Designing a minibinder against IraM

The binder covers a surface of the anti-adapter protein IraM, from Phytobacter massiliensis, where several strands meet a helix. Aromatic and aliphatic side chains make up much of this patch, with some polar and charged groups among them.

Target sequence: MQLEVLQNLVCPQTKCGFALAISANNFKLIFCYEGPYFLQPGDTLCTAQFGLVVNGKISSLAIIHIFPHSIAFWSLLRDKLACPGNREPFSGECALFHMCQLEICPWIGKSK

The starting design, a three-helix minibinder of 67 residues: SLSGMSIYELVELAKRIAEEGGEAPEEILAIVQEYLKRYKAVETEEDKRAIVEEQKEKILEVVEARQ

Computed backbone of the complex, before any changes:
Amino acid sequence: MQLEVLQNLVCPQTKCGFALAISANNFKLIFCYEGPYFLQPGDTLCTAQFGLVVNGKISSLAIIHIFPHSIAFWSLLRDKLACPGNREPFSGECALFHMCQLEICPWIGKSK
Amino acid sequence: SLSGMSIYELVELAKRIAEEGGEAPEEILAIVQEYLKRYKAVETEEDKRAIVEEQKEKILEVVEARQ
């Protein structure tokens, strides 16, 4: 199955991501995943039996779970995950940067 | 891979949850958050697989109970 990432959400406490993606036949899924990087809008996903191919390359991302999209569930994830970048227009600085458990902020790209 | 469950099996589960009416987002999120903590707390792939399977069962119980 081939999909395009529409949005991503970050969970700093567990270092996991939630990616909303859409298939060619307009089916929407939410991928809960972990790995060395976060998916970005516009990334292409191909589901393979052994893993996830991202932008035509075998990825080191591990899929933890897959959920159906619903507006209610996505909105709840956005509101309850503890990353301000999930809910704000990007402004270049995060007030919680020094307390964040991520080594590199996916919104700013700045390492600690 | 995570607990021998293929990505195709996860996709089919997601479609079934969508078809059976996932009308309980707070309950599902609470399950997801609890099991994500458990998932990150274990080390072996076998234990991670067991946690994912238990999470799947818990989510299905919520979805089916609302029918």

All structures here are computer models, and every effect on binding is predicted from them rather than measured. Each mutant is built on and compared with the baseline, meaning the best design so far. Residues belong to the binder unless marked as the target's.

1. Problem: What does L10→G, which removes a side chain from helix 1, do to the design? Solution: Predicted affinity is much higher. Leucine rests against target I66, which glycine only grazes. However, M5 gains a backbone-to-backbone hydrogen bond with target I63, and both M5 and L13 now meet target H65, while Y8 loses target A48 and V11 loses target L29. The leucine may have been propping its neighbours away from the target strand. L10→G is carried forward.

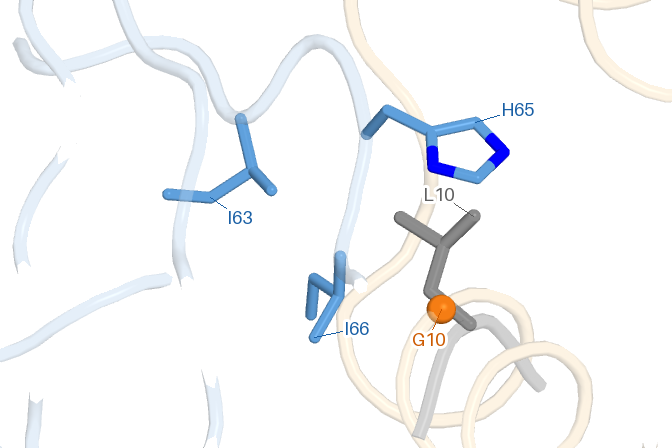
L10→G beside target I63, H65 and I66, with the old side chain in gray, the new one in orange and target residues in blue. Here and below, any dashes link polar atoms that lie close in one sampled model; the discussion ignores those that don't recur across predictions.

2. Problem: How does the binder respond to L29→F in helix 2 together with I59→H in helix 3? Solution: This mutant is superior by the score. Leucine at 29 touches target L76 and K80, and the larger phenylalanine also reaches target L77. H59 keeps isoleucine's contacts with target H65 and F67 and adds a hydrogen bond to that histidine. Fuller hydrophobic packing, the new polar bond or both could be responsible. Both substitutions join the baseline.

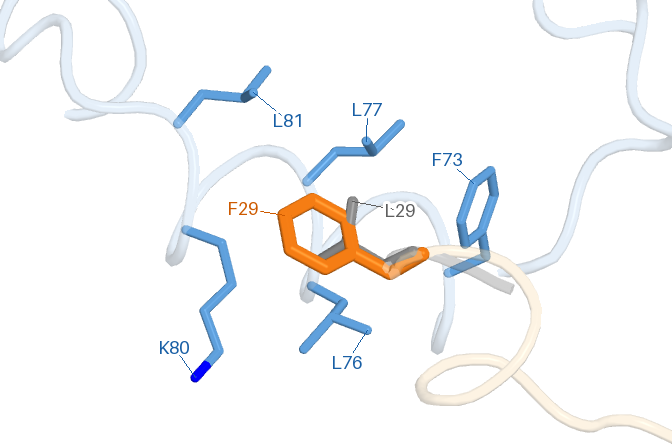
L29→F with target F73, L76, L77, K80 and L81.

3. Problem: What follows from placing an aromatic ring in helix 1 with L13→F? Solution: Predicted affinity is essentially unchanged. Leucine only brushes target H65, whereas phenylalanine lies against it, and E26 gains a salt bridge to target K80. Meanwhile M5 loses its packing with target I63 and I66, and V11 with target L29. The gains and losses may cancel, and the baseline stays.

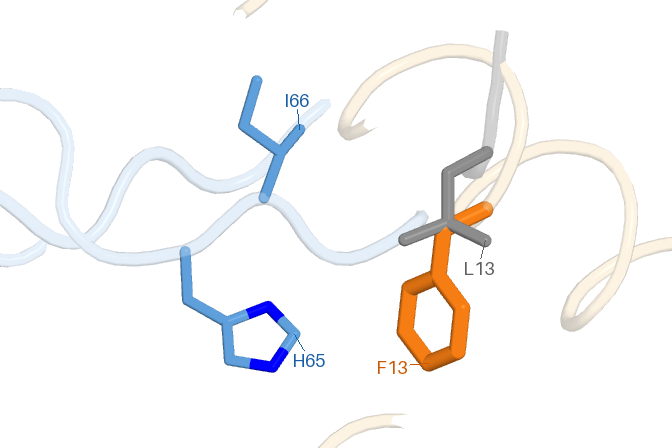
L13→F near target H65 and I66.

4. Problem: What happens when two charges are removed, by E23→V in a loop and K40→Y in helix 2? Solution: The mutant is expected to be a far weaker binder and is dropped. In the baseline, E23 hardly reaches target S70 and A72, while K40 forms a salt bridge with target E34 and a hydrogen bond to the backbone of target T14. The mutant cannot be placed reliably on the target, so its contacts are unknown. Tyrosine cannot replace the salt bridge, a plausible cause, but neither substitution is tested alone.

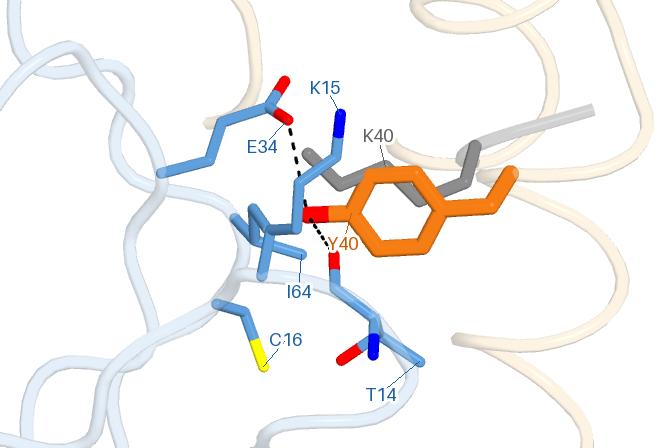
K40→Y with target T14, K15, C16, E34 and I64.

5. Problem: How does shortening two neighbours in helix 3, Q55→S and K56→A, affect the design? Solution: Predicted affinity is lower. Glutamine lies against target H65, which serine scarcely reaches, whereas position 56 only skims that residue as either lysine or alanine. M5 also loses packing with target I63 and I66, and L36 with target F18. The contacts suggest a role for position 55, though this pair cannot establish it. Neither substitution is kept.

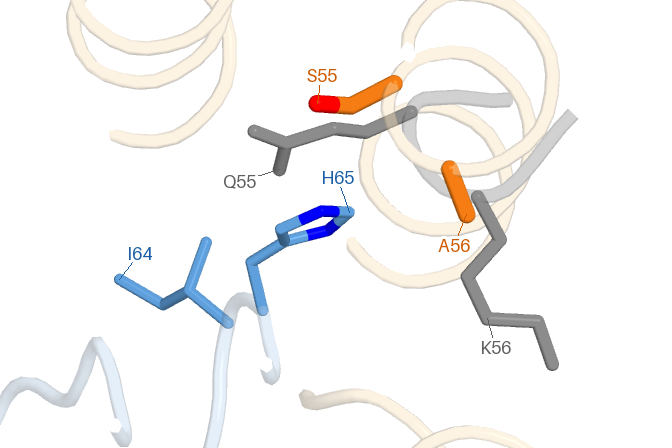
Q55→S and K56→A beside target I64 and H65.

6. Problem: What comes of exchanging a branched side chain for a flexible one with I28→M in helix 2? Solution: The result is inferior by the score. Isoleucine touches both target F67 and F73, but methionine keeps only the latter. New contacts from Y8 to target T47 and from E23 to target S70 do not compensate. Isoleucine's compact shape probably fits the two rings better, and it is retained.

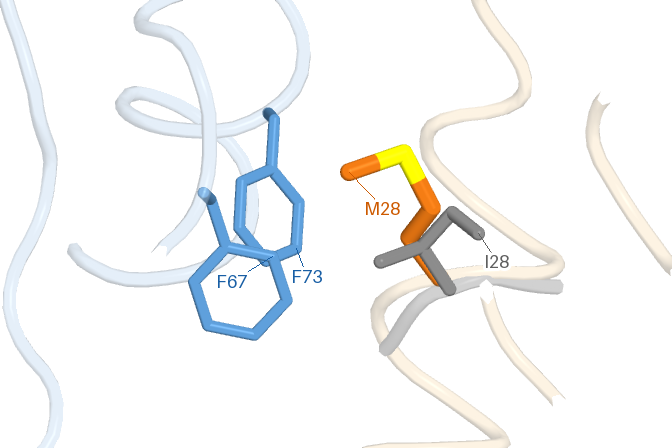
I28→M next to target F67 and F73.

7. Problem: What is the effect of A24→V, in the loop leading into helix 2? Solution: Predicted affinity is much lower, so alanine stays. Alanine has no consistent target contact, and valine gains one with target L76. Yet K15 and A18 both lose target F27, and K40 no longer packs against target E34. The bulkier loop residue may shift the binder's seating, giving up established contacts for a local one.

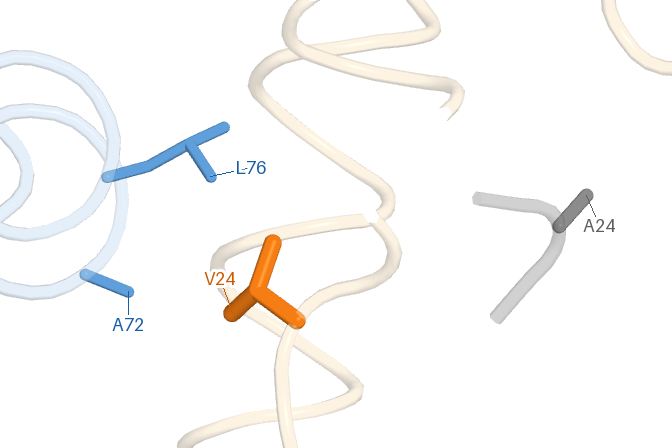
A24→V near target A72 and L76, with the old binder superimposed on the new pose.

8. Problem: How does the polar substitution L2→N near the amino terminus fare? Solution: It is level with the baseline by the score. Neither leucine nor asparagine makes a lasting contact with the target, which probably explains the indifference. K40 loses its packing against target E34 here too, without evident cost. The substitution is not adopted.

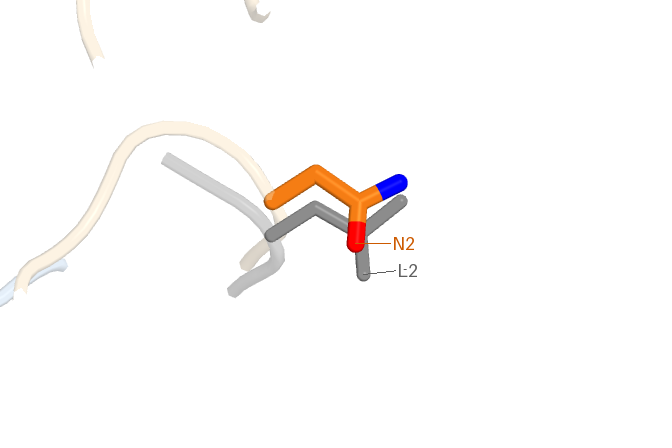
L2→N, with no target residue near enough to show.

9. Problem: What happens with an aromatic residue in helix 2, I28→Y? Solution: A much weaker binder is expected. Like methionine, tyrosine holds on to target F73 but loses target F67. In addition, A18 parts from target F27 and L36 from target F18, although E23 gains target S70. A rigid ring with a polar tip may fit this space poorly enough to disturb packing farther away. I28 remains.

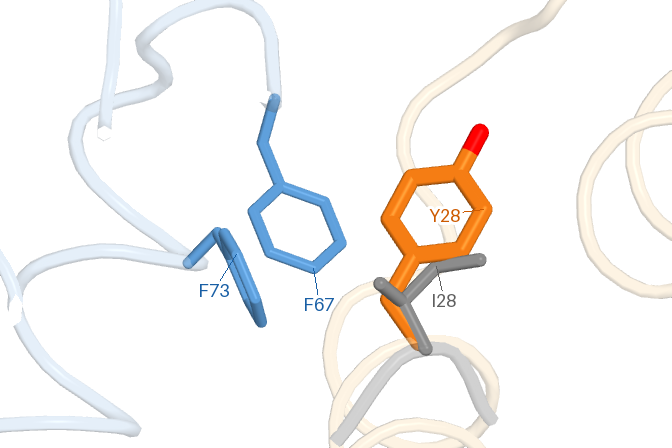
I28→Y next to target F67 and F73.

10. Problem: What results from pairing L2→N near the terminus with Q55→S in helix 3? Solution: By the score this mutant is inferior, and it is set aside. Position 2 still has no regular partner, while serine trades glutamine's packing against target H65 for glancing contact with target I64 and H65. Since L2→N alone is neutral, Q55→S is the likely cause, presumably because serine is too short.

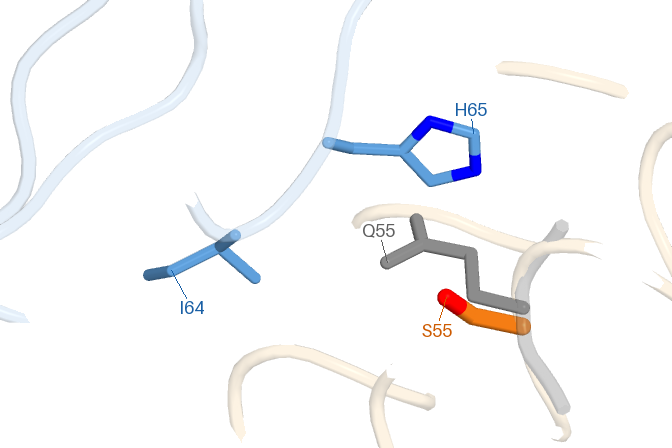
Q55→S beside target I64 and H65.

11. Problem: What does M5→T do in the loop before helix 1? Solution: Predicted affinity stays about the same. Methionine lies along target I63 through I66 and makes a backbone hydrogen bond with target I63. Threonine gives all this up and merely grazes target Q49, but G4 forms a new backbone hydrogen bond with that glutamine. The loop seems to have another, comparable way to sit. The baseline keeps M5.

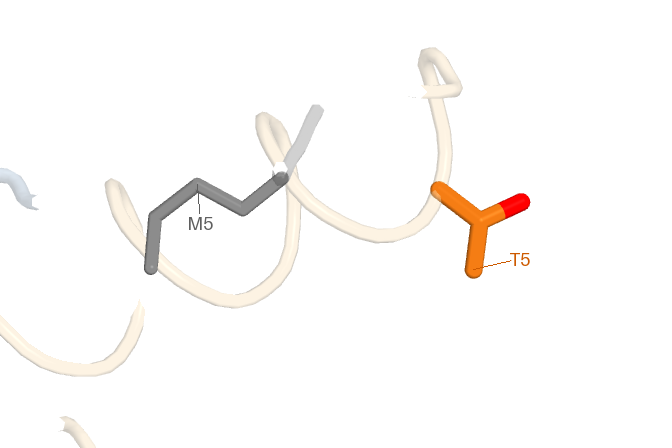
M5→T, with the old binder overlaid on the new pose and no target residue near enough to show.

12. Problem: How do V32→I in helix 2 and H59→N in helix 3 perform together? Solution: The mutant is expected to be a weaker binder. Isoleucine keeps valine's contacts with target F18 and F67 and adds target H65. Asparagine preserves the hydrogen bond to target H65 but loses histidine's packing against target H65 and F67. Y35 gains contacts with target I64 and H65, while L36 loses target F18 and Q55 loses target H65. Crowding at 32 or the missing ring at 59 could be responsible, and neither substitution is kept.

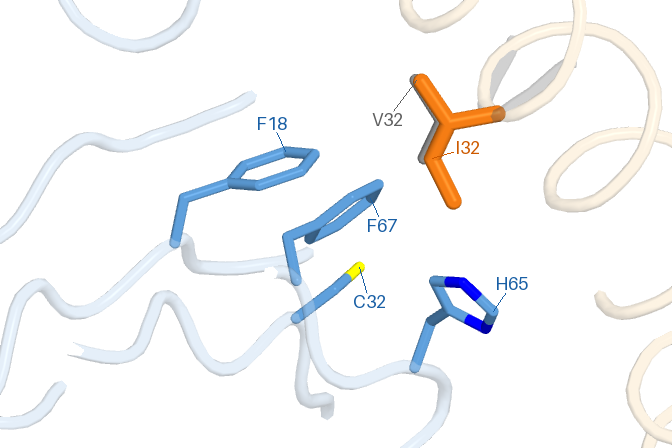
V32→I among target F18, C32, H65 and F67.

13. Problem: What does shortening an acidic side chain in helix 2, E26→D, bring? Solution: Expected binding is about as strong as before. Glutamate leans on target L76, and aspartate keeps the charge but hardly reaches that leucine. This contact appears to contribute little, and the baseline is unchanged.

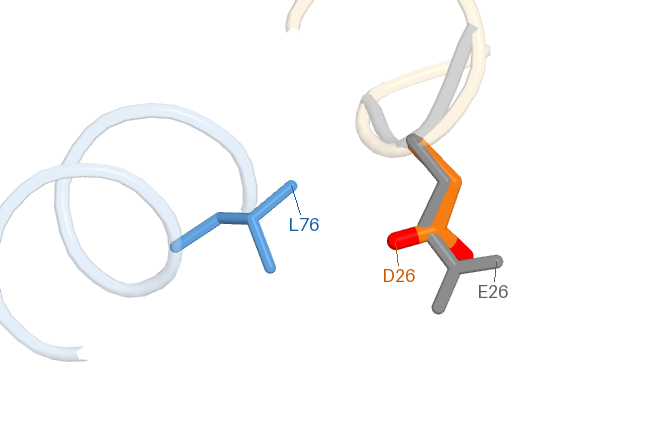
E26→D beside target L76.

14. Problem: What happens when L13→F in helix 1 is combined with K56→A in helix 3? Solution: The mutant roughly ties with the baseline by the score and is not adopted. Position 13 exchanges a faint contact with target H65 for faint ones with target I66 and F67, and position 56 stays marginal. M5 loses its hydrogen bond to target I63, perhaps offset by gains that include a salt bridge from E26 to target K80. The tolerance of K56→A here again points to Q55→S as the liability in mutant 5.

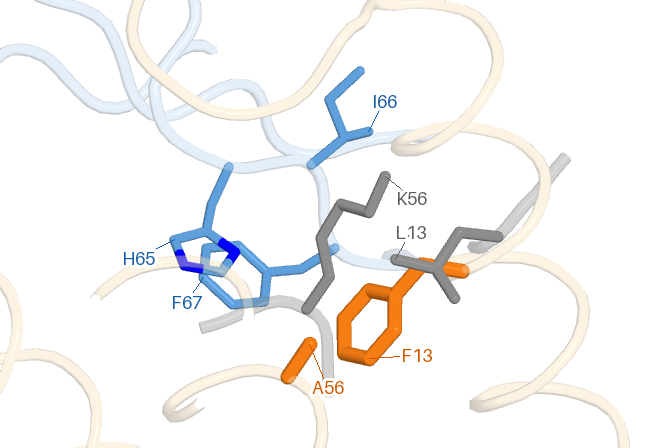
L13→F and K56→A with target H65, I66 and F67.

15. Problem: How does the design take M5→L in the first loop along with A14→F in helix 1? Solution: Predicted affinity is far lower. Alanine nestles against target I66, F67 and P68, whereas phenylalanine loses the first of these and reaches target F27 and L29. Leucine at 5 keeps none of methionine's contacts, A18 loses target F27, and H59 loses its hydrogen bond to target H65. Because position 5 tolerates threonine, wedging by the new ring is a reasonable suspicion, though M5→L may contribute. Both are discarded.

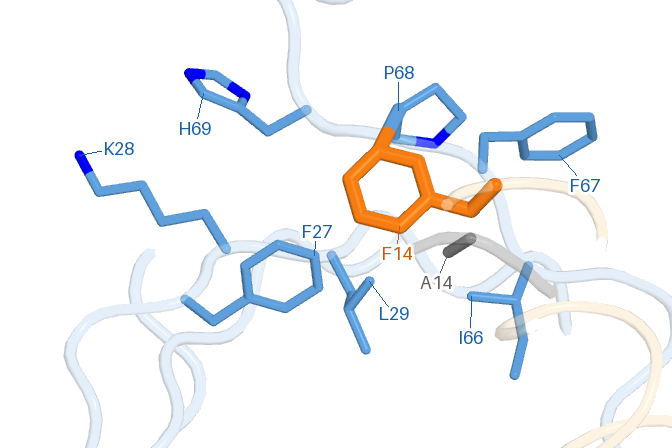
A14→F amid target F27, L29, I66, F67 and P68.

16. Problem: What is the outcome of P25→M at the start of helix 2 with Q55→H in helix 3? Solution: This mutant is markedly inferior by the score. Proline sits against target A72 and F73, while methionine meets target F67 and F73. Histidine, like glutamine, contacts target H65. Farther off, M5, V11 and K15 lose target I66, L29 and F27, respectively. Replacing the rigid proline may alter how the helices sit, but the two effects cannot be separated. The baseline stands.

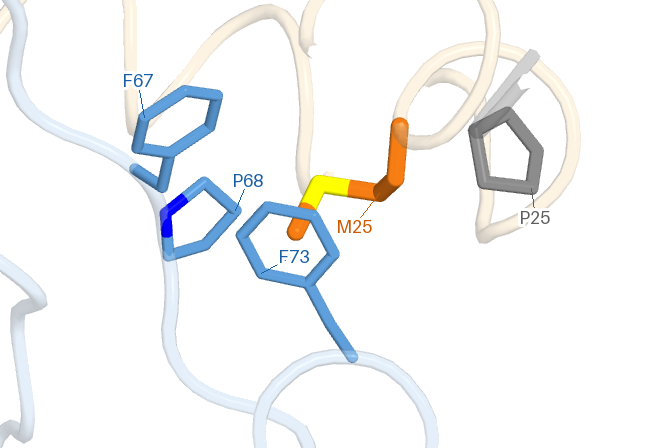
P25→M near target F67, P68 and F73, with the old binder superimposed on the new pose.

The best design overall is mutant 2, which carries L10→G, L29→F and I59→H. Its predicted affinity is much higher than that of the starting design, and its interface is modelled with confidence.

Final sequence: SLSGMSIYEGVELAKRIAEEGGEAPEEIFAIVQEYLKRYKAVETEEDKRAIVEEQKEKHLEVVEARQ

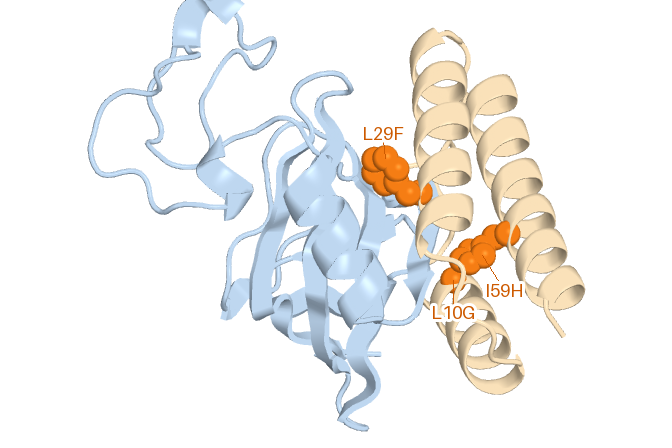
The whole final complex, with the target in pale blue, the binder in pale orange and the side chains that differ from the start as orange spheres.

What does IraM want from a binder? The predictions favor a close-fitting hydrophobic face with a few well-placed polar groups. In helix 1, that means glycine rather than leucine at 10, with small A14 and A18 against target P68 and aliphatic I7 and V11 alongside. In helix 2, it means I28 spanning target F67 and F73, V32 and L36 covering target F18, and P25 and F29 meeting the target helix. Among the polar residues, Y39 and K40 engage target E34, while Q55 and H59 have the reach to meet target H65. F29 and H59 are supported as a pair rather than individually.

Positions 2, 5, 13, 26 and 56 each tolerate a substitution without predicted gain. The predictions disfavor valine at 24, methionine or tyrosine at 28, and serine at 55. Less certainly, since these come only in pairs, they also argue against enlarging A14 or V32 and against replacing P25, K40 or H59. Above all, they favor side chains that let the whole binder settle onto the target over bulkier ones that win a local contact at the expense of others.